Scientist: A tyrosine sits on a helix in the middle of this site, with a phenylalanine on a loop nearby. What protein is it?

Colleague: NuoE, a subunit of NADH-quinone oxidoreductase from Bacteroidota, paired here with a 70-residue minibinder. The structures are all computed, and each outcome reflects how a prediction model rates the interface, with nothing measured.

Scientist: Here is the target: MDRVQNIIDRYLGAGKEALLSVLQEIQEEEGYLNAESIHKVSYCLGIPENRIYSIATFYDQFKFSPRARKTIRICEGTACHIMGSSLVAREIKKQIGIEPGQRTKDNEYELEFVECMGACSQAPAMEINDRYYNKVTPEKLRQILEHLSNFEE

And the starting binder: GPHLNIPYIDEEIAKRMAKAFAKEKDKEHLFLFLEKLKKDLNWDIEELAQYFKDDEEEYKLIKKVIKEVQ

The predicted pose of the binder on its target:
Amino acid sequence: MDRVQNIIDRYLGAGKEALLSVLQEIQEEEGYLNAESIHKVSYCLGIPENRIYSIATFYDQFKFSPRARKTIRICEGTACHIMGSSLVAREIKKQIGIEPGQRTKDNEYELEFVECMGACSQAPAMEINDRYYNKVTPEKLRQILEHLSNFEE
Amino acid sequence: GPHLNIPYIDEEIAKRMAKAFAKEKDKEHLFLFLEKLKKDLNWDIEELAQYFKDDEEEYKLIKKVIKEVQ
Repeated sequence: MDRVQNIIDRYLGAGKEALLSVLQEIQEEEGYLNAESIHKVSYCLGIPENRIYSIATFYDQFKFSPRARKTIRICEGTACHIMGSSLVAREIKKQIGIEPGQRTKDNEYELEFVECMGACSQAPAMEINDRYYNKVTPEKLRQILEHLSNFEE
Repeated sequence: GPHLNIPYIDEEIAKRMAKAFAKEKDKEHLFLFLEKLKKDLNWDIEELAQYFKDDEEEYKLIKKVIKEVQ
């Protein structure tokens, strides 16, 4: 069953104005916008691929690659920045070799800064997938990473 | 200035984007994209261009825009 085609078919009556809605629903279904999906949207809606890419890259919500196995999110809100979130990011670069916006070559880790996680009194805050960590120091980070690598979560 | 929100991109989609811009002769977005790849994502855009050498029109446009980026 071609789930992307089914999504597109539901919007054919709305025409080109549905582009953003179609892309959003495809990303919800597939996790990211792959080249095959973009091609199908282009063909079915009659929008040249270059225009689809230019529009999709204008918005920061759209992703063009699958997620890494573990997504590390570091809070960059004001409280976390003051309390040392950049030191946490520096330690991640030392231990894993990536900066915010990057992914390891083996697809195990992806790192990003995010805005406030709503836990200013627990700064600096970090999330790995669905698990939250608070008051993260470089030493606590090293312990967290050693634990994750030993237990294959 | 104009922005492309591409915090991470793999080689497969990068080739597809460059091809899409070049095929439609969209010099503005091709320039922005190649500039993003080179300056922000640290790609070798000359190496990327080699994937297009069998399509003379696309290759010529990409090489011309690369010179403008550099």

The binder's Met17, on its first helix, rests against those two target rings, Tyr53 and Phe64. What does Met17→Trp do?

Colleague: It comes out behind in the prediction, with no reliable binding pose. The rigid indole is probably too bulky for a space that suits a flexible methionine.

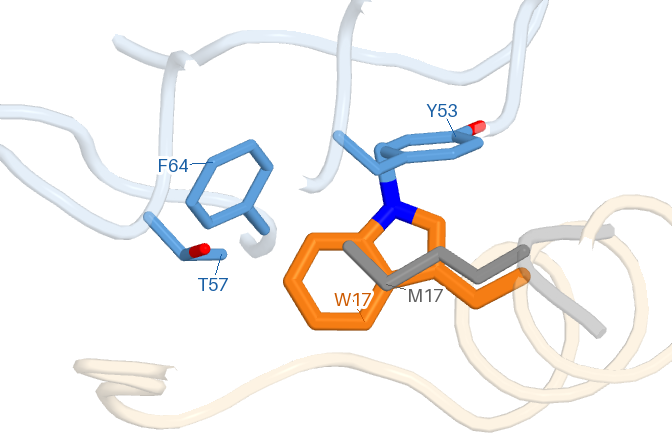
Met17→Trp beside the target's Tyr53, Thr57 and Phe64, with the old side chain gray, the new one orange and target residues blue. Throughout, dashed lines are the polar contacts of just the one model drawn; the text follows the consensus of the predictions, so the two can differ.

Scientist: Next door, the binder's Arg16 touches the target's Ala35. And Arg16→Val?

Colleague: That is superior by the score and becomes the working design. Val16 keeps Ala35 and adds the target's Tyr53, though the binder's Asn5 loses touch with the target's Tyr59. A compact side chain may settle against the ring more readily than a long, mobile arginine.

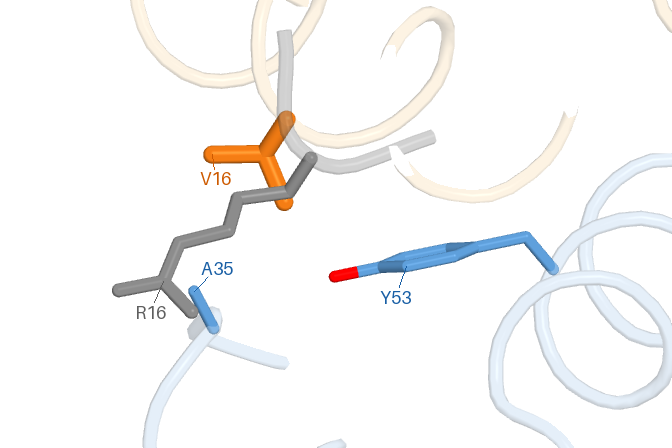
Arg16→Val with the target's Ala35 and Tyr53.

Scientist: What about Asp10→Ser/His29→Tyr/Leu41→Gln? Asp10, in the binder's opening loop, has a backbone hydrogen bond with the target's Ser65. On the second helix, His29 meets the target's Ser54, while Leu41 has no lasting target contact.

Colleague: This is expected to be a much weaker binder, and the model cannot place it with confidence. Disturbed contacts or a less stable fold could be responsible, but no single substitution can be blamed.

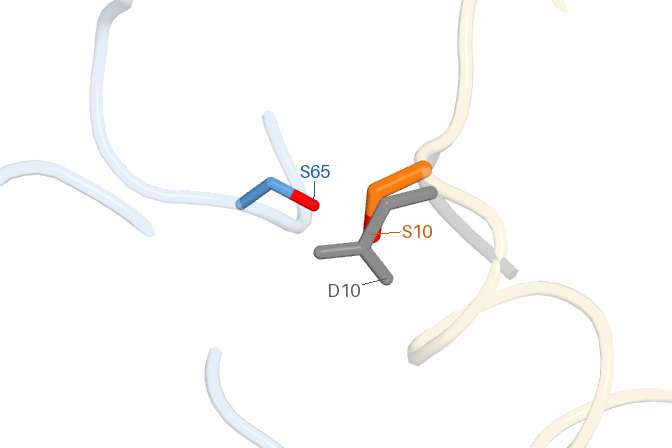
Asp10→Ser near the target's Ser65, with the variant laid onto the earlier pose.

Scientist: Take Met17→Glu/Phe21→Lys/Leu41→Ile. Met17 lies on the target's Tyr53, Phe21 on its Asn50, Tyr53 and Ser54, and Leu41 is off the interface.

Colleague: The design falls far behind in the prediction, and no dependable pose emerges. Burying charges where two hydrophobic side chains covered Tyr53 is plausibly costly, though the three effects cannot be separated.

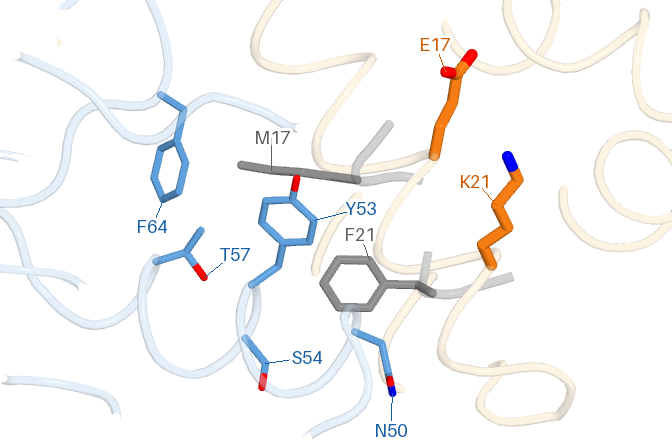
Met17→Glu and Phe21→Lys, laid onto the earlier pose, with the target's Asn50, Tyr53, Ser54, Thr57 and Phe64.

Scientist: How does Asp10→Ser fare alone, at that backbone bond to the target's Ser65?

Colleague: It is inferior by the score. Ser10 only grazes the target's Phe64 and Ser65. New contacts appear elsewhere, including a hydrogen bond from the binder's Asn5 to the target's Asp60, but apparently do not compensate. Aspartate may help hold this loop in shape.

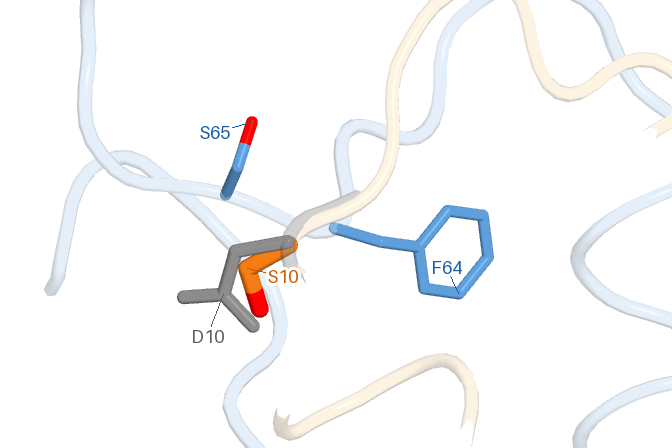
Asp10→Ser with the target's Phe64 and Ser65, the old binder laid onto the new pose.

Scientist: And Asp10→Lys, at the same contact with Ser65?

Colleague: The prediction puts it far behind, without a trustworthy pose. Lysine presumably gives up the same loop support, and its length or reversed charge may add a penalty.

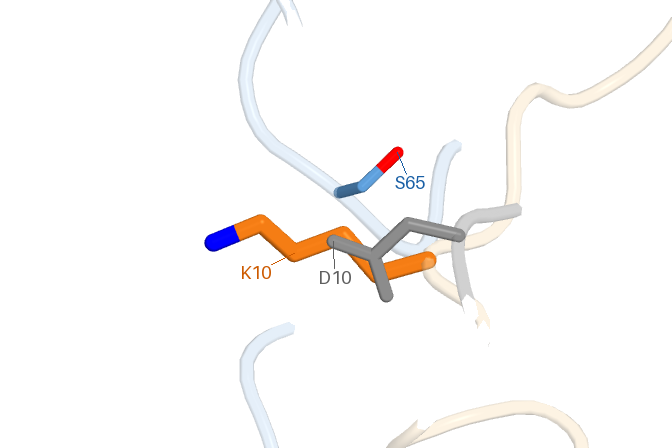
Asp10→Lys beside the target's Ser65.

Scientist: Consider Asp10→Ser/Ile13→Met/Glu58→Ile. Asp10 still bonds to the target's Ser65, Ile13 on the first helix touches its Phe64, and Glu58 on the fourth has no regular target contact.

Colleague: This comes out ahead in the prediction, so all three substitutions enter the working design. Met13 reaches the target's Asn34, Ala35 and Tyr53, and the binder's Asn5 regains the target's Tyr59. Neither Ser10 nor Ile58 holds a steady contact. Since Ser10 alone was unfavorable, methionine's reach is a tempting explanation, but its share is not isolated.

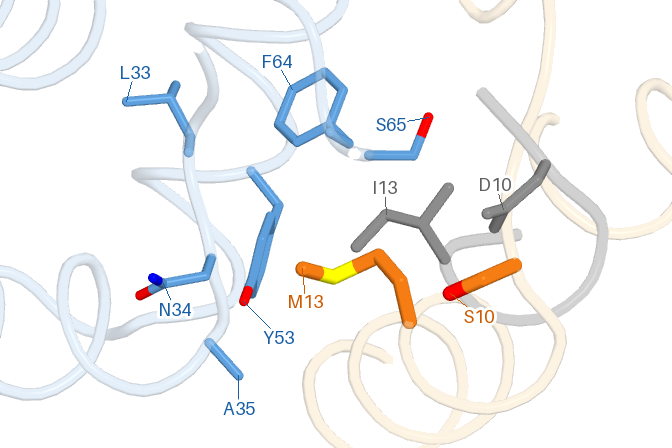
Ile13→Met and Asp10→Ser with the target's Leu33, Asn34, Ala35, Tyr53, Phe64 and Ser65.

Scientist: The binder's Val16 sits against the target's Ala35 and Tyr53. What happens with Val16→His?

Colleague: A stronger binder is expected, and this is now the working design. His16 keeps both contacts, adds the target's Ile38 and forms hydrogen bonds to its Glu49 and Tyr53. In the binder's loop, Ile9 now meets the target's Phe64, while Ser10 bonds backbone to backbone with Phe64 and touches Ser65. The imidazole seems to suit a partly polar niche, offering both a flat face and hydrogen-bonding nitrogens.

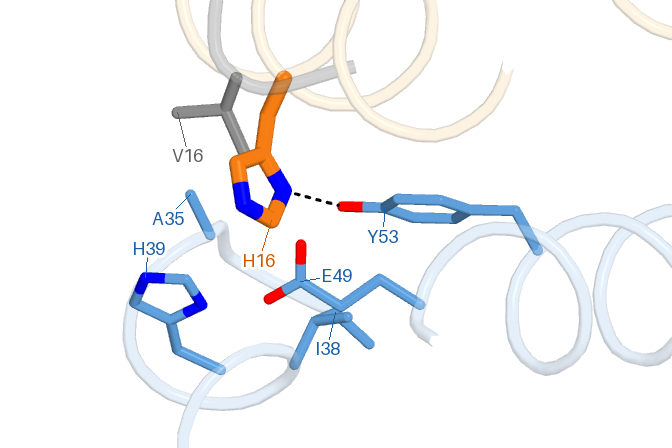
Val16→His among the target's Ala35, Ile38, His39, Glu49 and Tyr53.

Scientist: Now His3→Gln/Ile6→Val/Lys25→Gly, all in binder loops. His3 brushes the target's Thr57 and Phe58, Ile6 leans on its Thr57 and Phe64, and Lys25 has no stable contact.

Colleague: They are about level by the score, so the working design stays. Gln3 skims Thr57, Val6 keeps Thr57 but loses Phe64, and Gly25 remains uninvolved. The lost contacts are probably peripheral.

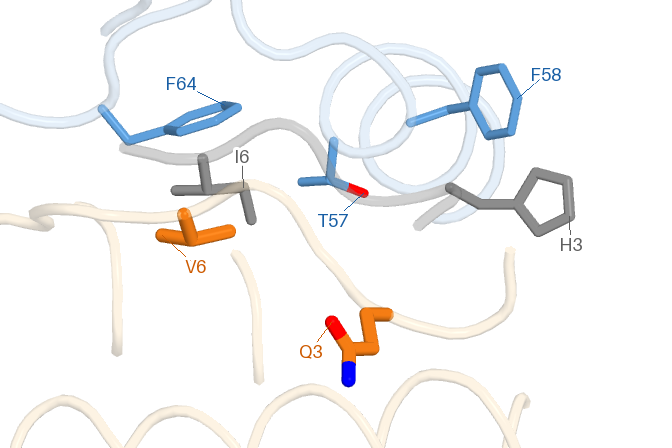
Ile6→Val and His3→Gln near the target's Thr57, Phe58 and Phe64.

Scientist: The binder's Met17 now spans the target's Tyr53, Thr57 and Phe64. What of Met17→Gln?

Colleague: It is far inferior by the score. Gln17 retains only Tyr53, and the binder's Asn5 loses a hydrogen bond to the target's Thr57 backbone, along with its contacts to Tyr59 and Asp60. Glutamine is close to methionine in size, so polarity is the likely problem. With the tryptophan result, this suggests a space that needs something both nonpolar and slender.

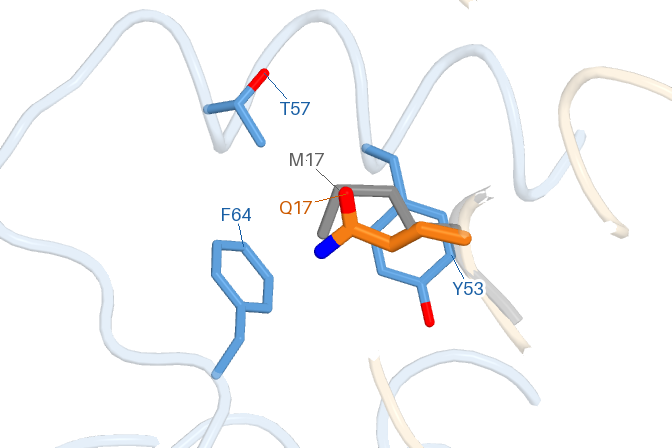
Met17→Gln with the target's Tyr53, Thr57 and Phe64.

Scientist: Glu35, on the binder's second helix, makes no sustained target contact. Does Glu35→Ser matter?

Colleague: The prediction is essentially unchanged, and it is not kept. Ser35 also stays clear of the target, which probably explains the indifference.

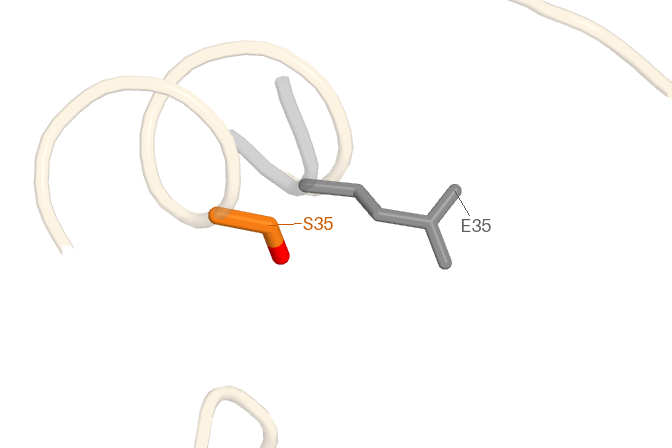
Glu35→Ser, with no target residue close enough to draw.

Scientist: What about His3→Gln by itself, where the histidine lightly touches the target's Thr57 and Phe58?

Colleague: It roughly ties by the score, and His3 stays. Gln3 has no persistent contact, so this end of the binder seems to contribute little.

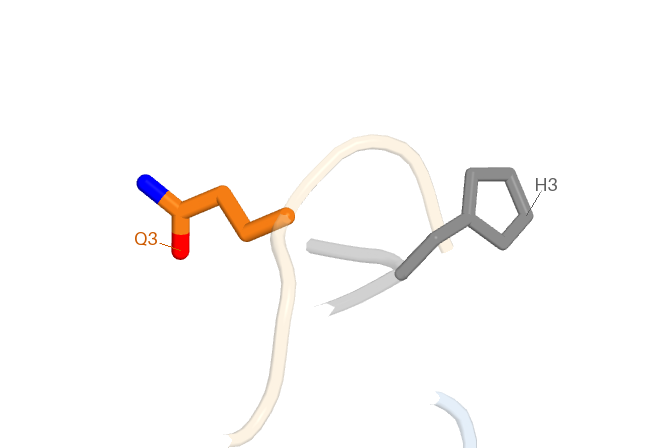
His3→Gln, with the old binder laid onto the new pose and no target residue close enough to draw.

Scientist: Then Tyr8→Met/Met13→Pro/Phe21→Tyr. The binder's Tyr8 lies against the target's Ser65 and Arg103. Met13 touches its Leu33, Asn34, Ala35, Tyr53 and Phe64, and Phe21 its Asn50 and Tyr53.

Colleague: Predicted binding is about the same, so the working design stands. The pose shifts, however. Met8 meets the target's Gly101, Gln102 and Glu110 and makes a backbone hydrogen bond with Arg103. Pro13 keeps only Phe64, while Tyr21 preserves both of phenylalanine's contacts. The binder's Ile9 and Ser10 let go of Phe64, and Ser10 instead hydrogen-bonds to the target's Ser65 and touches Arg103 and Asn107. The new loop contacts may offset the losses.

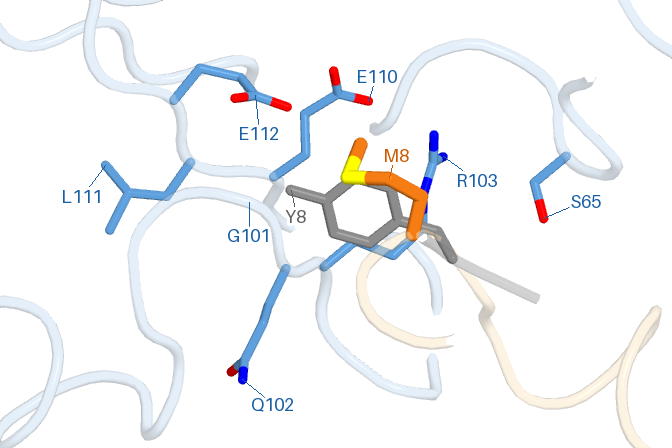
Tyr8→Met with the target's Ser65, Gly101, Gln102, Arg103, Glu110, Leu111 and Glu112.

Scientist: The binder's His16 touches the target's Ala35, Ile38 and Tyr53, and hydrogen-bonds to Glu49 and Tyr53. How does His16→Leu compare?

Colleague: It is expected to bind much more weakly. Leu16 hardly reaches Ala35 and Tyr53, and the hydrogen bonds vanish. The binder's Ile9 and Ser10 also lose their hold on the target's Phe64 and Ser65. Like valine, leucine has no polar atoms in its side chain, so hydrophobicity alone seems unable to match histidine here.

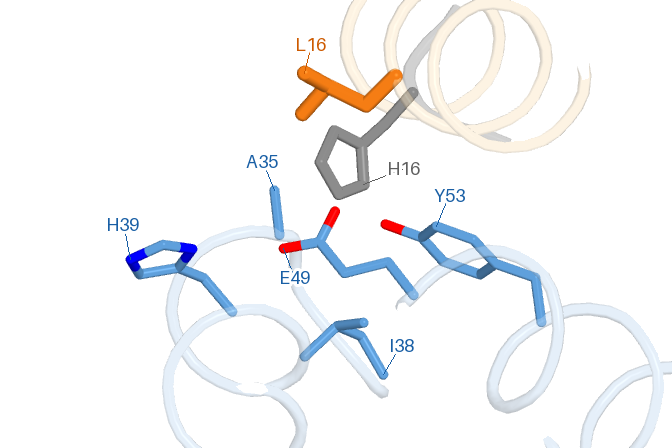
His16→Leu among the target's Ala35, Ile38, His39, Glu49 and Tyr53.

Scientist: Glu28, on the binder's second helix, has no consistent target contact. What does Glu28→Lys do?

Colleague: It comes out even in the prediction and is not carried forward. Lys28 finds no partner either, so the charge there probably matters little.

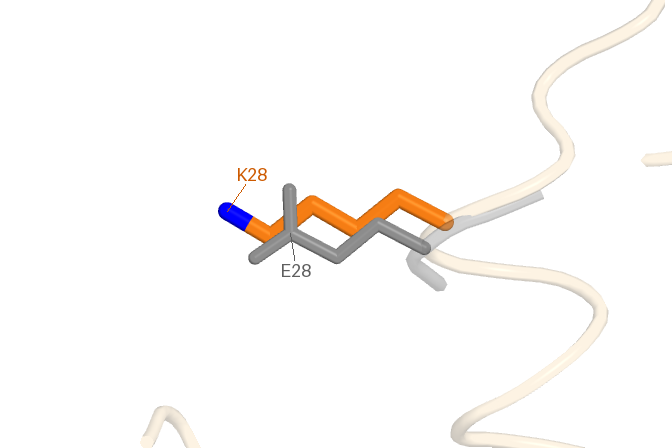
Glu28→Lys, with no target residue near enough to show.

Scientist: And Ile6→Val alone, where the binder's isoleucine contacts the target's Thr57 and Phe64?

Colleague: The score barely moves, and Ile6 stays. Valine keeps Thr57 but no longer reaches Phe64, suggesting that this extra contact is dispensable.

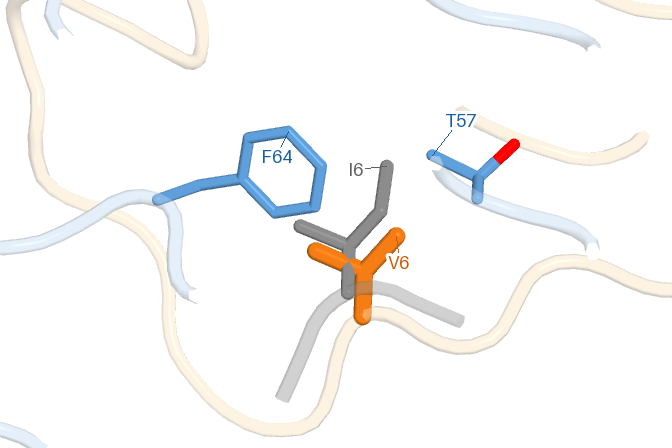
Ile6→Val beside the target's Thr57 and Phe64.

Scientist: Which design is best overall?

Colleague: The one carrying Asp10→Ser/Ile13→Met/Arg16→His/Glu58→Ile relative to the start. It is expected to be a far stronger binder than the original, and its interface is modelled with confidence.

Its sequence is: GPHLNIPYISEEMAKHMAKAFAKEKDKEHLFLFLEKLKKDLNWDIEELAQYFKDDEEIYKLIKKVIKEVQ

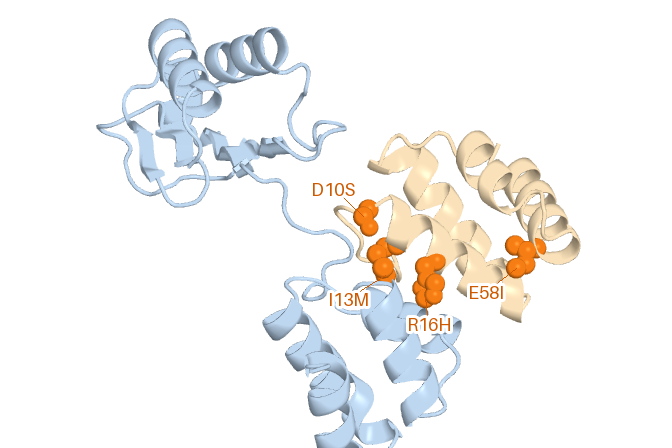
The whole final complex, with the target pale blue, the binder pale orange and side chains that differ from the start as orange spheres.

Scientist: So what does this target want from a binder?

Colleague: The predictions favor a first helix that covers the target's Tyr53 and Phe64. Binder position 17 does best with methionine, slender and nonpolar, and position 16 with histidine, which can hydrogen-bond to the target's Glu49 and Tyr53. Met13 packs broadly and an aromatic ring at 21 covers the target's Asn50 and Tyr53, though neither is tested alone.

The binder's opening loop supplies backbone hydrogen bonds, from Asn5 to the target's Thr57 and Phe58 and from Ser10 to its Phe64, although that serine is unfavorable when introduced by itself. Binder positions 3, 6, 28 and 35 tolerate the substitutions tried. The predictions argue against bulky or polar side chains at 17, leucine at 16 and lysine at 10.